# Tuning an antibody Fv against the mixed surface of RlpA

The chemical problem at this site was that greasy and charged groups sat side by side. The target, the probable endolytic peptidoglycan transglycosylase RlpA from Actinomycetota (possibly just one domain of it), presented tyrosines, arginines and a loop running from a phenylalanine into a string of aspartates. An antibody had to cover the rings without stranding the charges.

Target sequence: MGLVLALTVASAALAHHRVLRGRAYYYSSQYVGQTMACGGRYQHDKMVAAHRTLPCGTRLRVKNVRNGRRVTVTVKDRGPFGDDDFILDLSRGAAKKLRFVRAGTARVRAVVLHN

Starting Fv: VH: QVQLVQSGAEVKKPGSSVKVSCKASGGTFSDHPVSWVRQAPGQGLEWMGWIIPVVSTANYAQKFQGRVIITADESSNTAYMELNSLKSEDTAVYYCAKEEKVPYQDGTPRYTYALVIWGQGTMVTVSS VL: DIVLTQTPLSLPVSLGDQASISCRSSQSLLQRGGNTYFHWYLQKPGQSPKLLIYKVSNRLSGVPDRFSGSGSGTDFTLKISRVEAEDLGVYFCSQNNRFALYTFGAGTKLELK

In silico complex, binder last:
């Protein structure tokens, strides 16, 4: 009884948070000042991300799997397109906080914070 | 094997609007963008913007912001480009185009990051 | 904004000639991960543009090996080792940031003398 209830409660809690796994790029300077698909202009210092299909305004807690660092970003744009293993383009500022600017890419785990 | 088939040529008066359609056949649109590109007679190519049809999210080149509306109807597998307040300078062939996976040297499908599939083009003539 | 400058704008040839078309970018196109999203298209009269070479040097399937692309950074070249009649038309260079922010060169018309 108690074990079954505990597993049921844990399963329900996990159902409230979508988890994404894959690799991330970050925006090039070419995008600075360009309009993002969800509105507003891209700046490196804003905590924003691109995703192919997540609703505009979705908040993500993104973890760099290699170093465990985390940042919260808002989906404001569409992409990355092409390689299916890449799930996010992060602002350069977000990539700095995750410490992968020099490497260019990172393996990430992202938790959707708001539905 | 996706093909993009566009609506027919149009003759328009200055100040009016035009809406060009682009239907995918032999496949469906993906979560990847469909772009619109135009070419005035004897001129080069000019990118206008894109749409991701499955989520109806569009983005526009700065030059066309405010005059162009790009939409999609997922149920009919069709994208549209509407250009408002037409001027004679808008006389051009309008193309839809998209990326597609192509066989690499080892035969595996890979994206080119280029515009692989092009519609046949739609001539829009703006004259008095 | 990235500007692509093609030279020459017109290239008269005889069939069998070697042809060379240059495209120069106003800023480096080398991106993170070593990628360069630079491409060549051919447009024949009355037709849509067709992709020939993507990411600097990769020939699309079905493009003859007499076509070759090269370059890096700001300077790019398309060569045709022996021009054939089917090669005539307007060549455009292009750059983009993945699937957006496309710009195109003004074109080079490859034509018979």

All structures and binding effects here were computed, with each verdict reflecting how a structure predictor judged the interface, and nothing was measured. Numbering runs sequentially along each chain. Antibody residues are marked VH or VL, and each step was compared with the current lead, initially the starting Fv.

## Step 1: VH K101Y + VL F99N + VL L101F

VH K101 formed a salt bridge with target D84, VL F99 lay against target F81 and G82, and VL L101 touched target Y31. The mutations were predicted to weaken binding. No reliable pose emerged, so the lost charge pair and altered packing were only suspects.

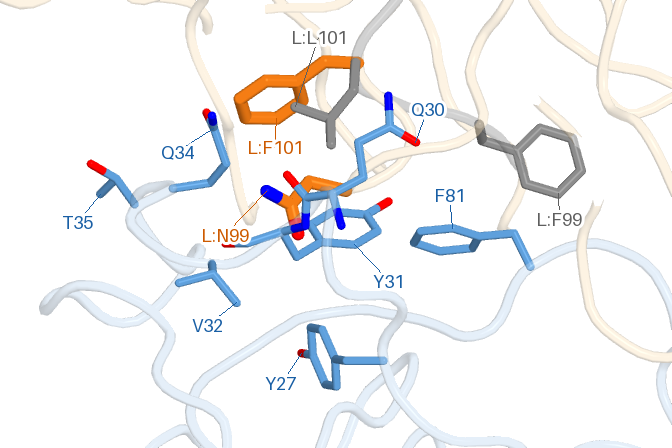
VL F99N + VL L101F overlaid on the earlier pose near target Y27, Y31 and F81, with old side chains gray, new ones orange and target residues blue. Here and below, any dashes link polar atoms that lie close in one sampled model; the description keeps to bonds found in a majority of the models.

## Step 2: VH V55E

VH V55 rested on target T53. Predicted binding after the mutation was weaker. The complex could not be placed with confidence, but a carboxylate may have suited this small nonpolar contact poorly.

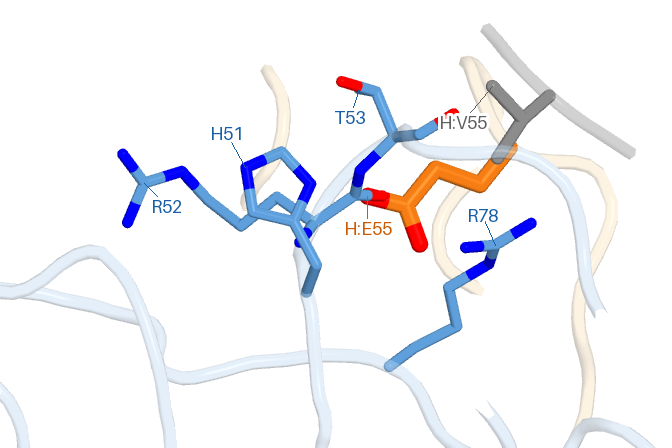
VH V55E overlaid on the earlier pose near target R52, T53 and R78.

## Step 3: VH P33L

VH P33 sat against target F81. Modelled engagement was reduced with leucine. The pose was again uncertain, though proline's compact ring and backbone restraint could both have mattered.

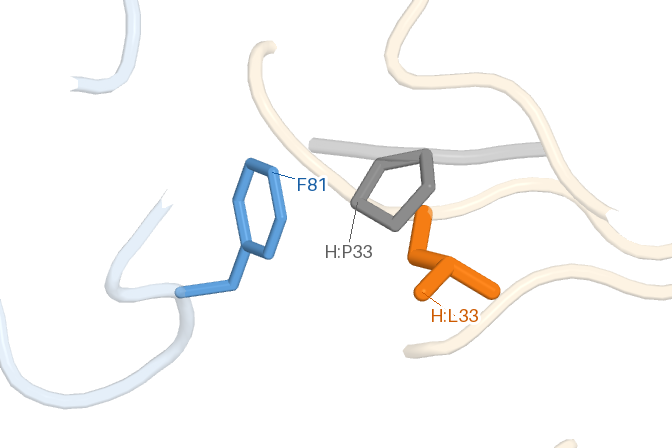
VH P33L overlaid on the earlier pose beside target F81.

## Step 4: VH A58I

VH A58 only grazed target A37. The prediction placed isoleucine below the current lead. With no dependable pose, the contacts offered no explanation.

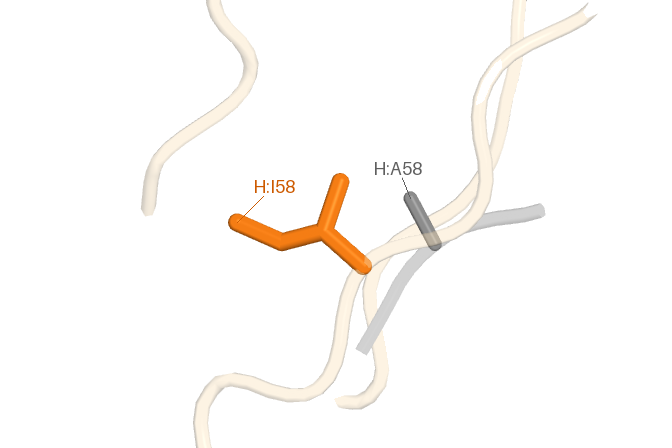
VH A58I, with no target residue close enough to draw.

## Step 5: VL N96Q

VL N96 had no consistent target contact. The variant's predicted binding was much stronger, and it became the current lead.

Q96 made no steady contact either, but the surroundings changed. VH W50 reached target F81, VH D31 met target T53, and VL Y37 hydrogen-bonded to the target G82 backbone. VH H32 let go of target F81 and G82, and VH N59 of target T35. The longer amide probably acted indirectly, by resettling nearby loops.

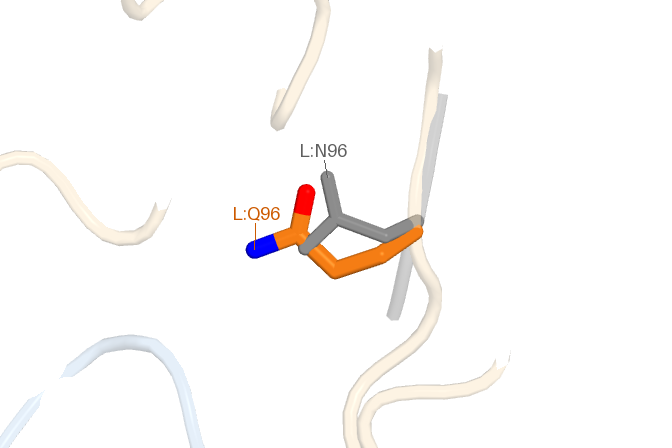
VL N96Q with the old binder overlaid on the new pose and no target residue close enough to draw.

## Step 6: VH Y113N + VL R32I + VL R98I

VH Y113 covered target G82 and D83, and VL R32 touched target Y25, Y26 and G104. VL R98 paired with target D89, and both arginines hydrogen-bonded to the target Y26 backbone. The combination was predicted to be detrimental.

The isoleucines kept some packing but lost the salt bridge and both bonds to Y26, while N113 touched only G82. Leaving D89 against a hydrocarbon was a plausible cost, though no mutation was tested alone.

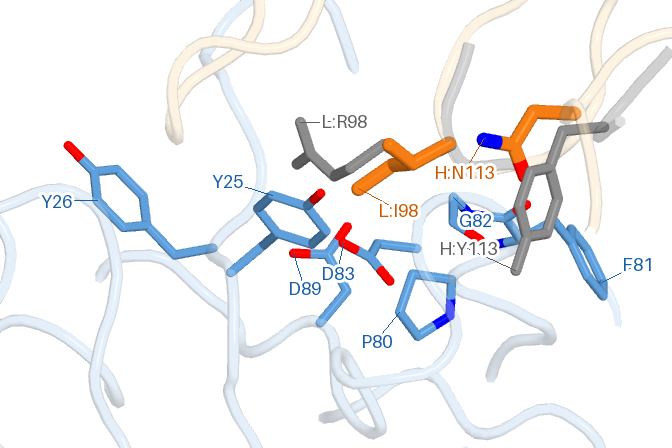
VL R98I + VH Y113N near target Y25, Y26, G82, D83 and D89.

## Step 7: VH Y111S + VL N97D + VL F99H

In the current lead, VH Y111 had no steady contact, VL N97 hydrogen-bonded to target Y31, and VL F99 pressed against target Y27, Y31 and D89. These mutations strengthened predicted binding, and all were carried forward.

H99 stayed against both tyrosines and added hydrogen bonds to target D89 and the R78 backbone. D97 kept its bond, S111 skimmed the aspartate loop, and VH Y113 gained bonds to target G82 and D84. A polar ring made chemical sense beside D89, but the credit belonged to the set.

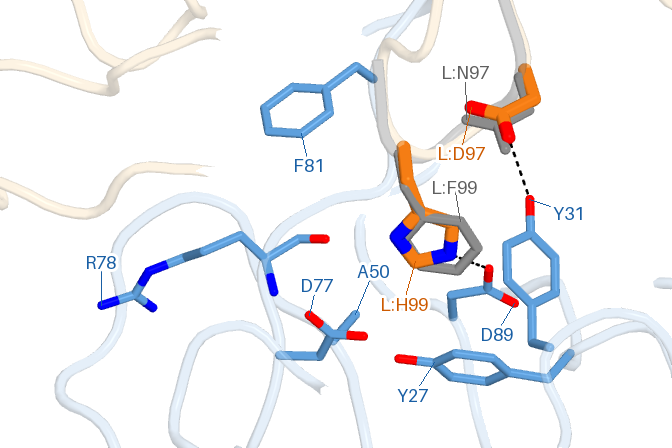
VL F99H + VL N97D near target Y27, Y31, R78 and D89.

## Step 8: VH Y113Q + VL R32G + VL Y37I

VH Y113 engaged target G82 and D84, VL R32 lay across target Y25, Y26 and G104, and VL Y37 touched target G82. Binding afterwards was computed to be much weaker.

The pose moved: Q113 bonded to the target F81 backbone, G32 scarcely reached target Y25, and I37 lost steady contact. Shrinking three large side chains together probably removed too much support.

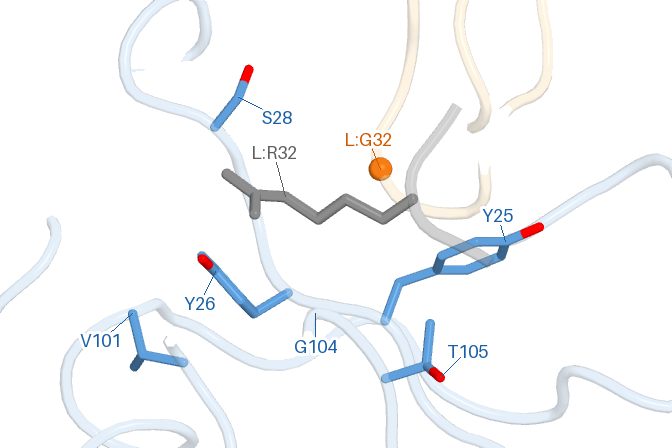
VL R32G near target Y25, Y26 and G104.

## Step 9: VH H32D + VH I52E + VL Y37M

VH H32 touched target R52, VH I52 nestled against target R78 and F81, and VL Y37 met target G82. Modelled engagement fell sharply.

In a shifted pose, neither new acid paired with an arginine. D32 lost contact, E52 moved to target T53, and M37 touched target F81 and G82. VH P33 and W50 also lost their holds on target F81 and R78 respectively, suggesting a disrupted nonpolar cluster.

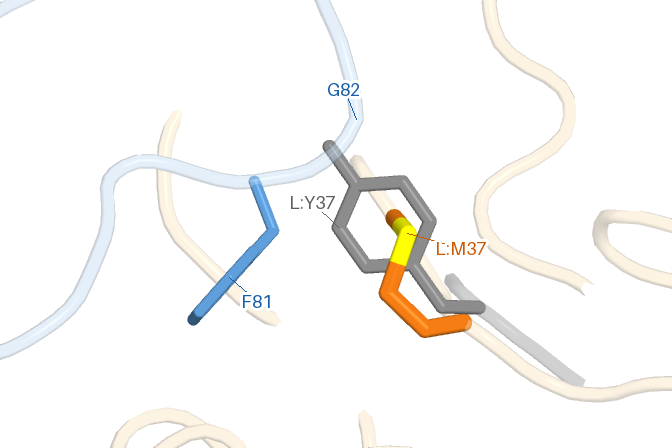
VL Y37M near target F81 and G82, with the old binder overlaid on the new pose.

## Step 10: VH E99H

VH E99 just brushed target F81. The prediction put histidine above the current lead, and it was kept.

It made no steady contact itself. However, VH Y104 and T112 now touched target D83, and the VH S111 backbone bonded to target D84 as VH Y113 lost its bond there. Removing a negative charge may have helped CDR-H3 settle against the acidic loop.

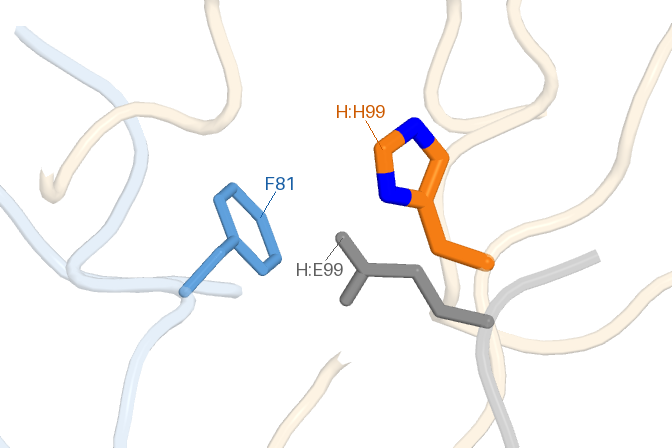
VH E99H beside target F81.

## Step 11: VL R32N

VL R32 contacted target Y25, Y26, S28 and G104. The variant's predicted binding was about as strong as before, so the current lead stayed.

N32 hydrogen-bonded to the target Y26 and G104 backbones, and VL N35 gained a bond to target Y25, while VL Y37 lost one to target D83. A neutral amide could apparently stand in for arginine here.

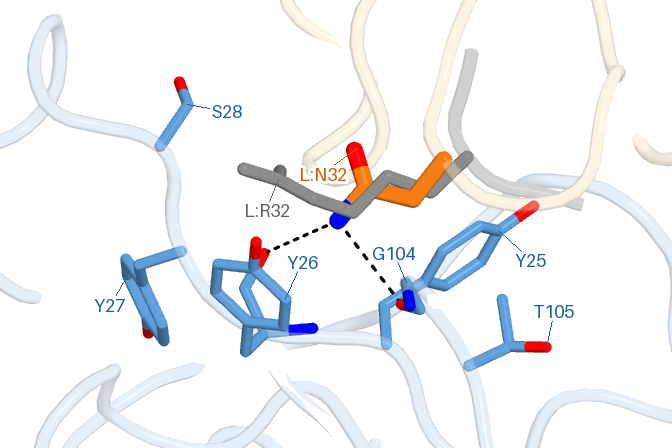
VL R32N near target Y25, Y26, S28 and G104.

## Step 12: VH V54I

VH V54 had no steady target contact. The mutation was predicted to be neutral and was not adopted. Isoleucine made no lasting contact either, so its extra carbon presumably had little to offer.

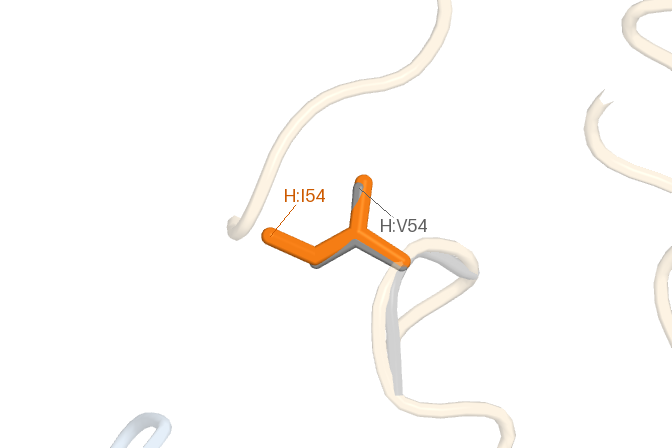
VH V54I, with no target residue close enough to draw.

## Step 13: VH I52W

VH I52 lay against target R78 and F81. Tryptophan greatly weakened predicted binding.

The indole touched target R52, T53 and F81 but not R78. VH T57 lost its hydrogen bond to R78, and VH Y104 came off target D83. Taken with step 9, this suggested a spot suited to a medium-sized aliphatic side chain.

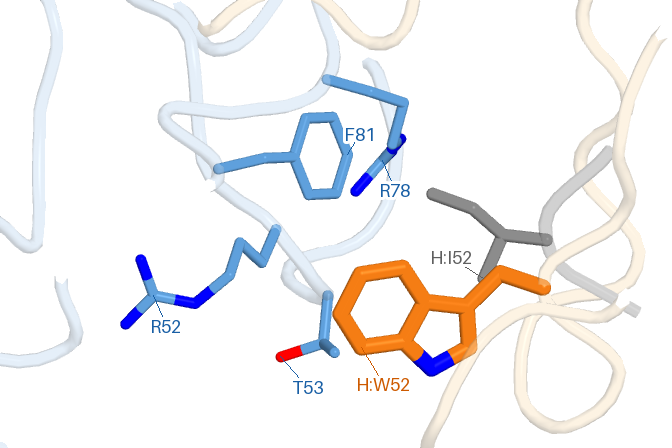
VH I52W among target R52, T53, R78 and F81.

## Step 14: VH S111L

VH S111 hydrogen-bonded to target D84 through its backbone. Predicted binding with leucine was about the same, and serine stayed.

The backbone bonds survived and leucine added contact with D84, while VL N35 and Y37 lost bonds to target D83. Those changes may have offset each other.

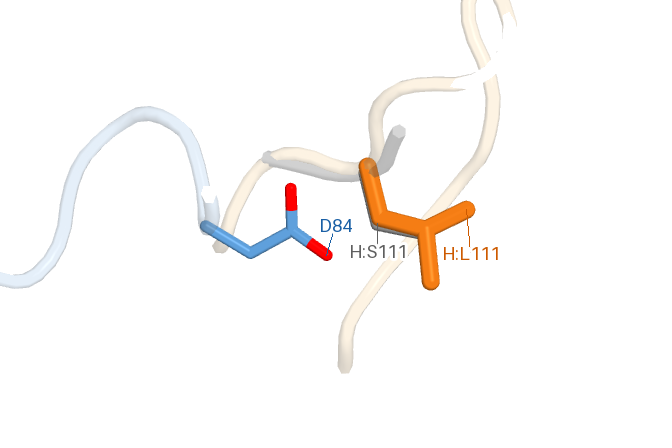
VH S111L beside target D84.

## Step 15: VH Y104L

VH Y104 touched and hydrogen-bonded to target D83. Modelled engagement improved with leucine, giving a new current lead.

L104 still touched D83 but could not make that bond. VL N35 also lost its bond to D83, and VH Y113 came off target D84. The contacts did not explain the gain.

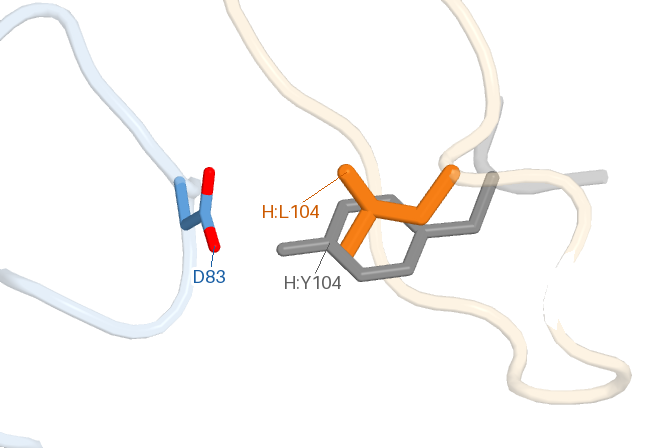
VH Y104L beside target D83.

## Step 16: VH D31L + VH V55Q + VH K101R

VH D31 and V55 both rested on target T53, while VH K101 paired with target D84. The prediction placed this variant far below the current lead.

L31 and R101 preserved those contacts, but Q55 left T53 and only grazed target R78, which lost its bond to VH T57. As in step 2, a longer polar residue at VH 55 was suspect, although it was not isolated here.

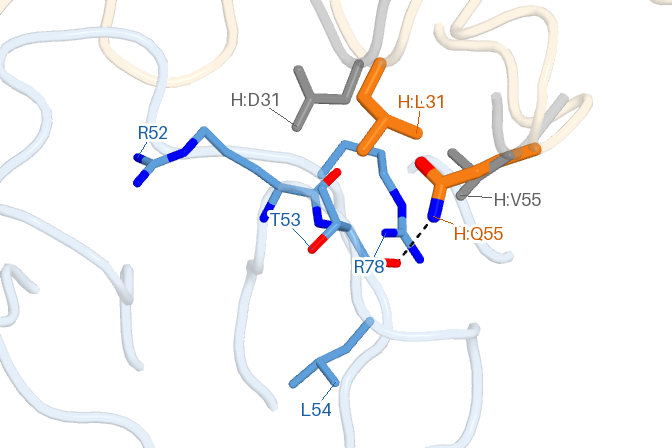
VH V55Q + VH D31L near target R52, T53 and R78.

## Step 17: VH S111R

VH S111 still held target D84 through its backbone. The arginine variant was predicted to bind about as strongly as the current lead and was not kept.

R111 preserved the backbone bonds but formed no salt bridge. With serine, leucine and arginine all comparable, the main chain seemed to do the work.

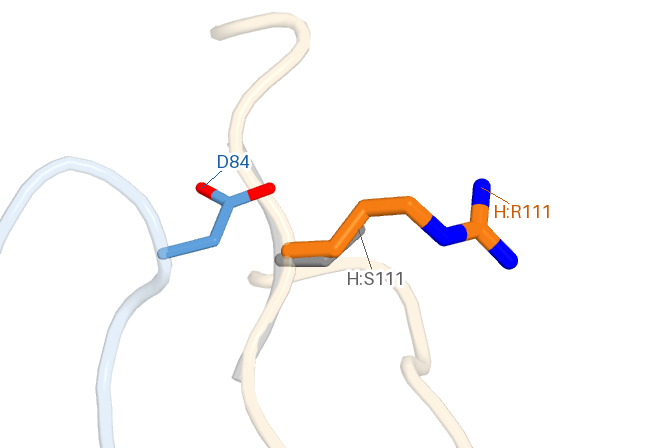
VH S111R beside target D84.

## The resulting Fv

The best design was the lead from step 15, carrying VH E99H + Y104L + Y111S and VL N96Q + N97D + F99H. It had a confidently modelled interface and was predicted to bind much better than the start.

Final Fv: VH: QVQLVQSGAEVKKPGSSVKVSCKASGGTFSDHPVSWVRQAPGQGLEWMGWIIPVVSTANYAQKFQGRVIITADESSNTAYMELNSLKSEDTAVYYCAKHEKVPLQDGTPRSTYALVIWGQGTMVTVSS VL: DIVLTQTPLSLPVSLGDQASISCRSSQSLLQRGGNTYFHWYLQKPGQSPKLLIYKVSNRLSGVPDRFSGSGSGTDFTLKISRVEAEDLGVYFCSQQDRHALYTFGAGTKLELK

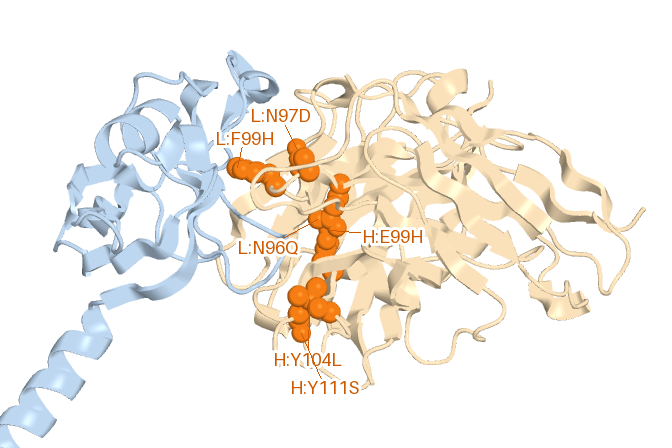
The final complex, with the target pale blue, the binder pale orange and side chains that differ from the start shown as orange spheres.

## What this target wants

The predictions favored compact nonpolar residues at VH P33, I52 and V55, against target F81, R78 and T53, with VH W50 and T57 also holding R78. Glutamine was preferred over asparagine at VL 96, and in the final model it bonded to the F81 backbone.

The target's D83–D85 loop was met by positive charges at VH K101, VH R110 and VL K55, and by hydrogen bonds from VL Y37, VH T112 and the VH 111 backbone. VH Y113 lay against target R52 and F81 and bonded to the G82 backbone. Nearby, the predictions preferred histidine to glutamate at VH 99, and leucine to tyrosine at VH 104.

Around target Y25–Y31 and D89, the favored designs combined packing with hydrogen bonding: a salt-bridging arginine at VL 98, a polar ring at VL 99, an acceptor at VL 97, and arginine or asparagine at VL 32.

The predictions argued against extra bulk at VH 33, 52 and 58, and against an acid at VH 55. Replacing VH Y113, VL Y37 or VL R98 also looked risky, though that evidence came only from combined mutations.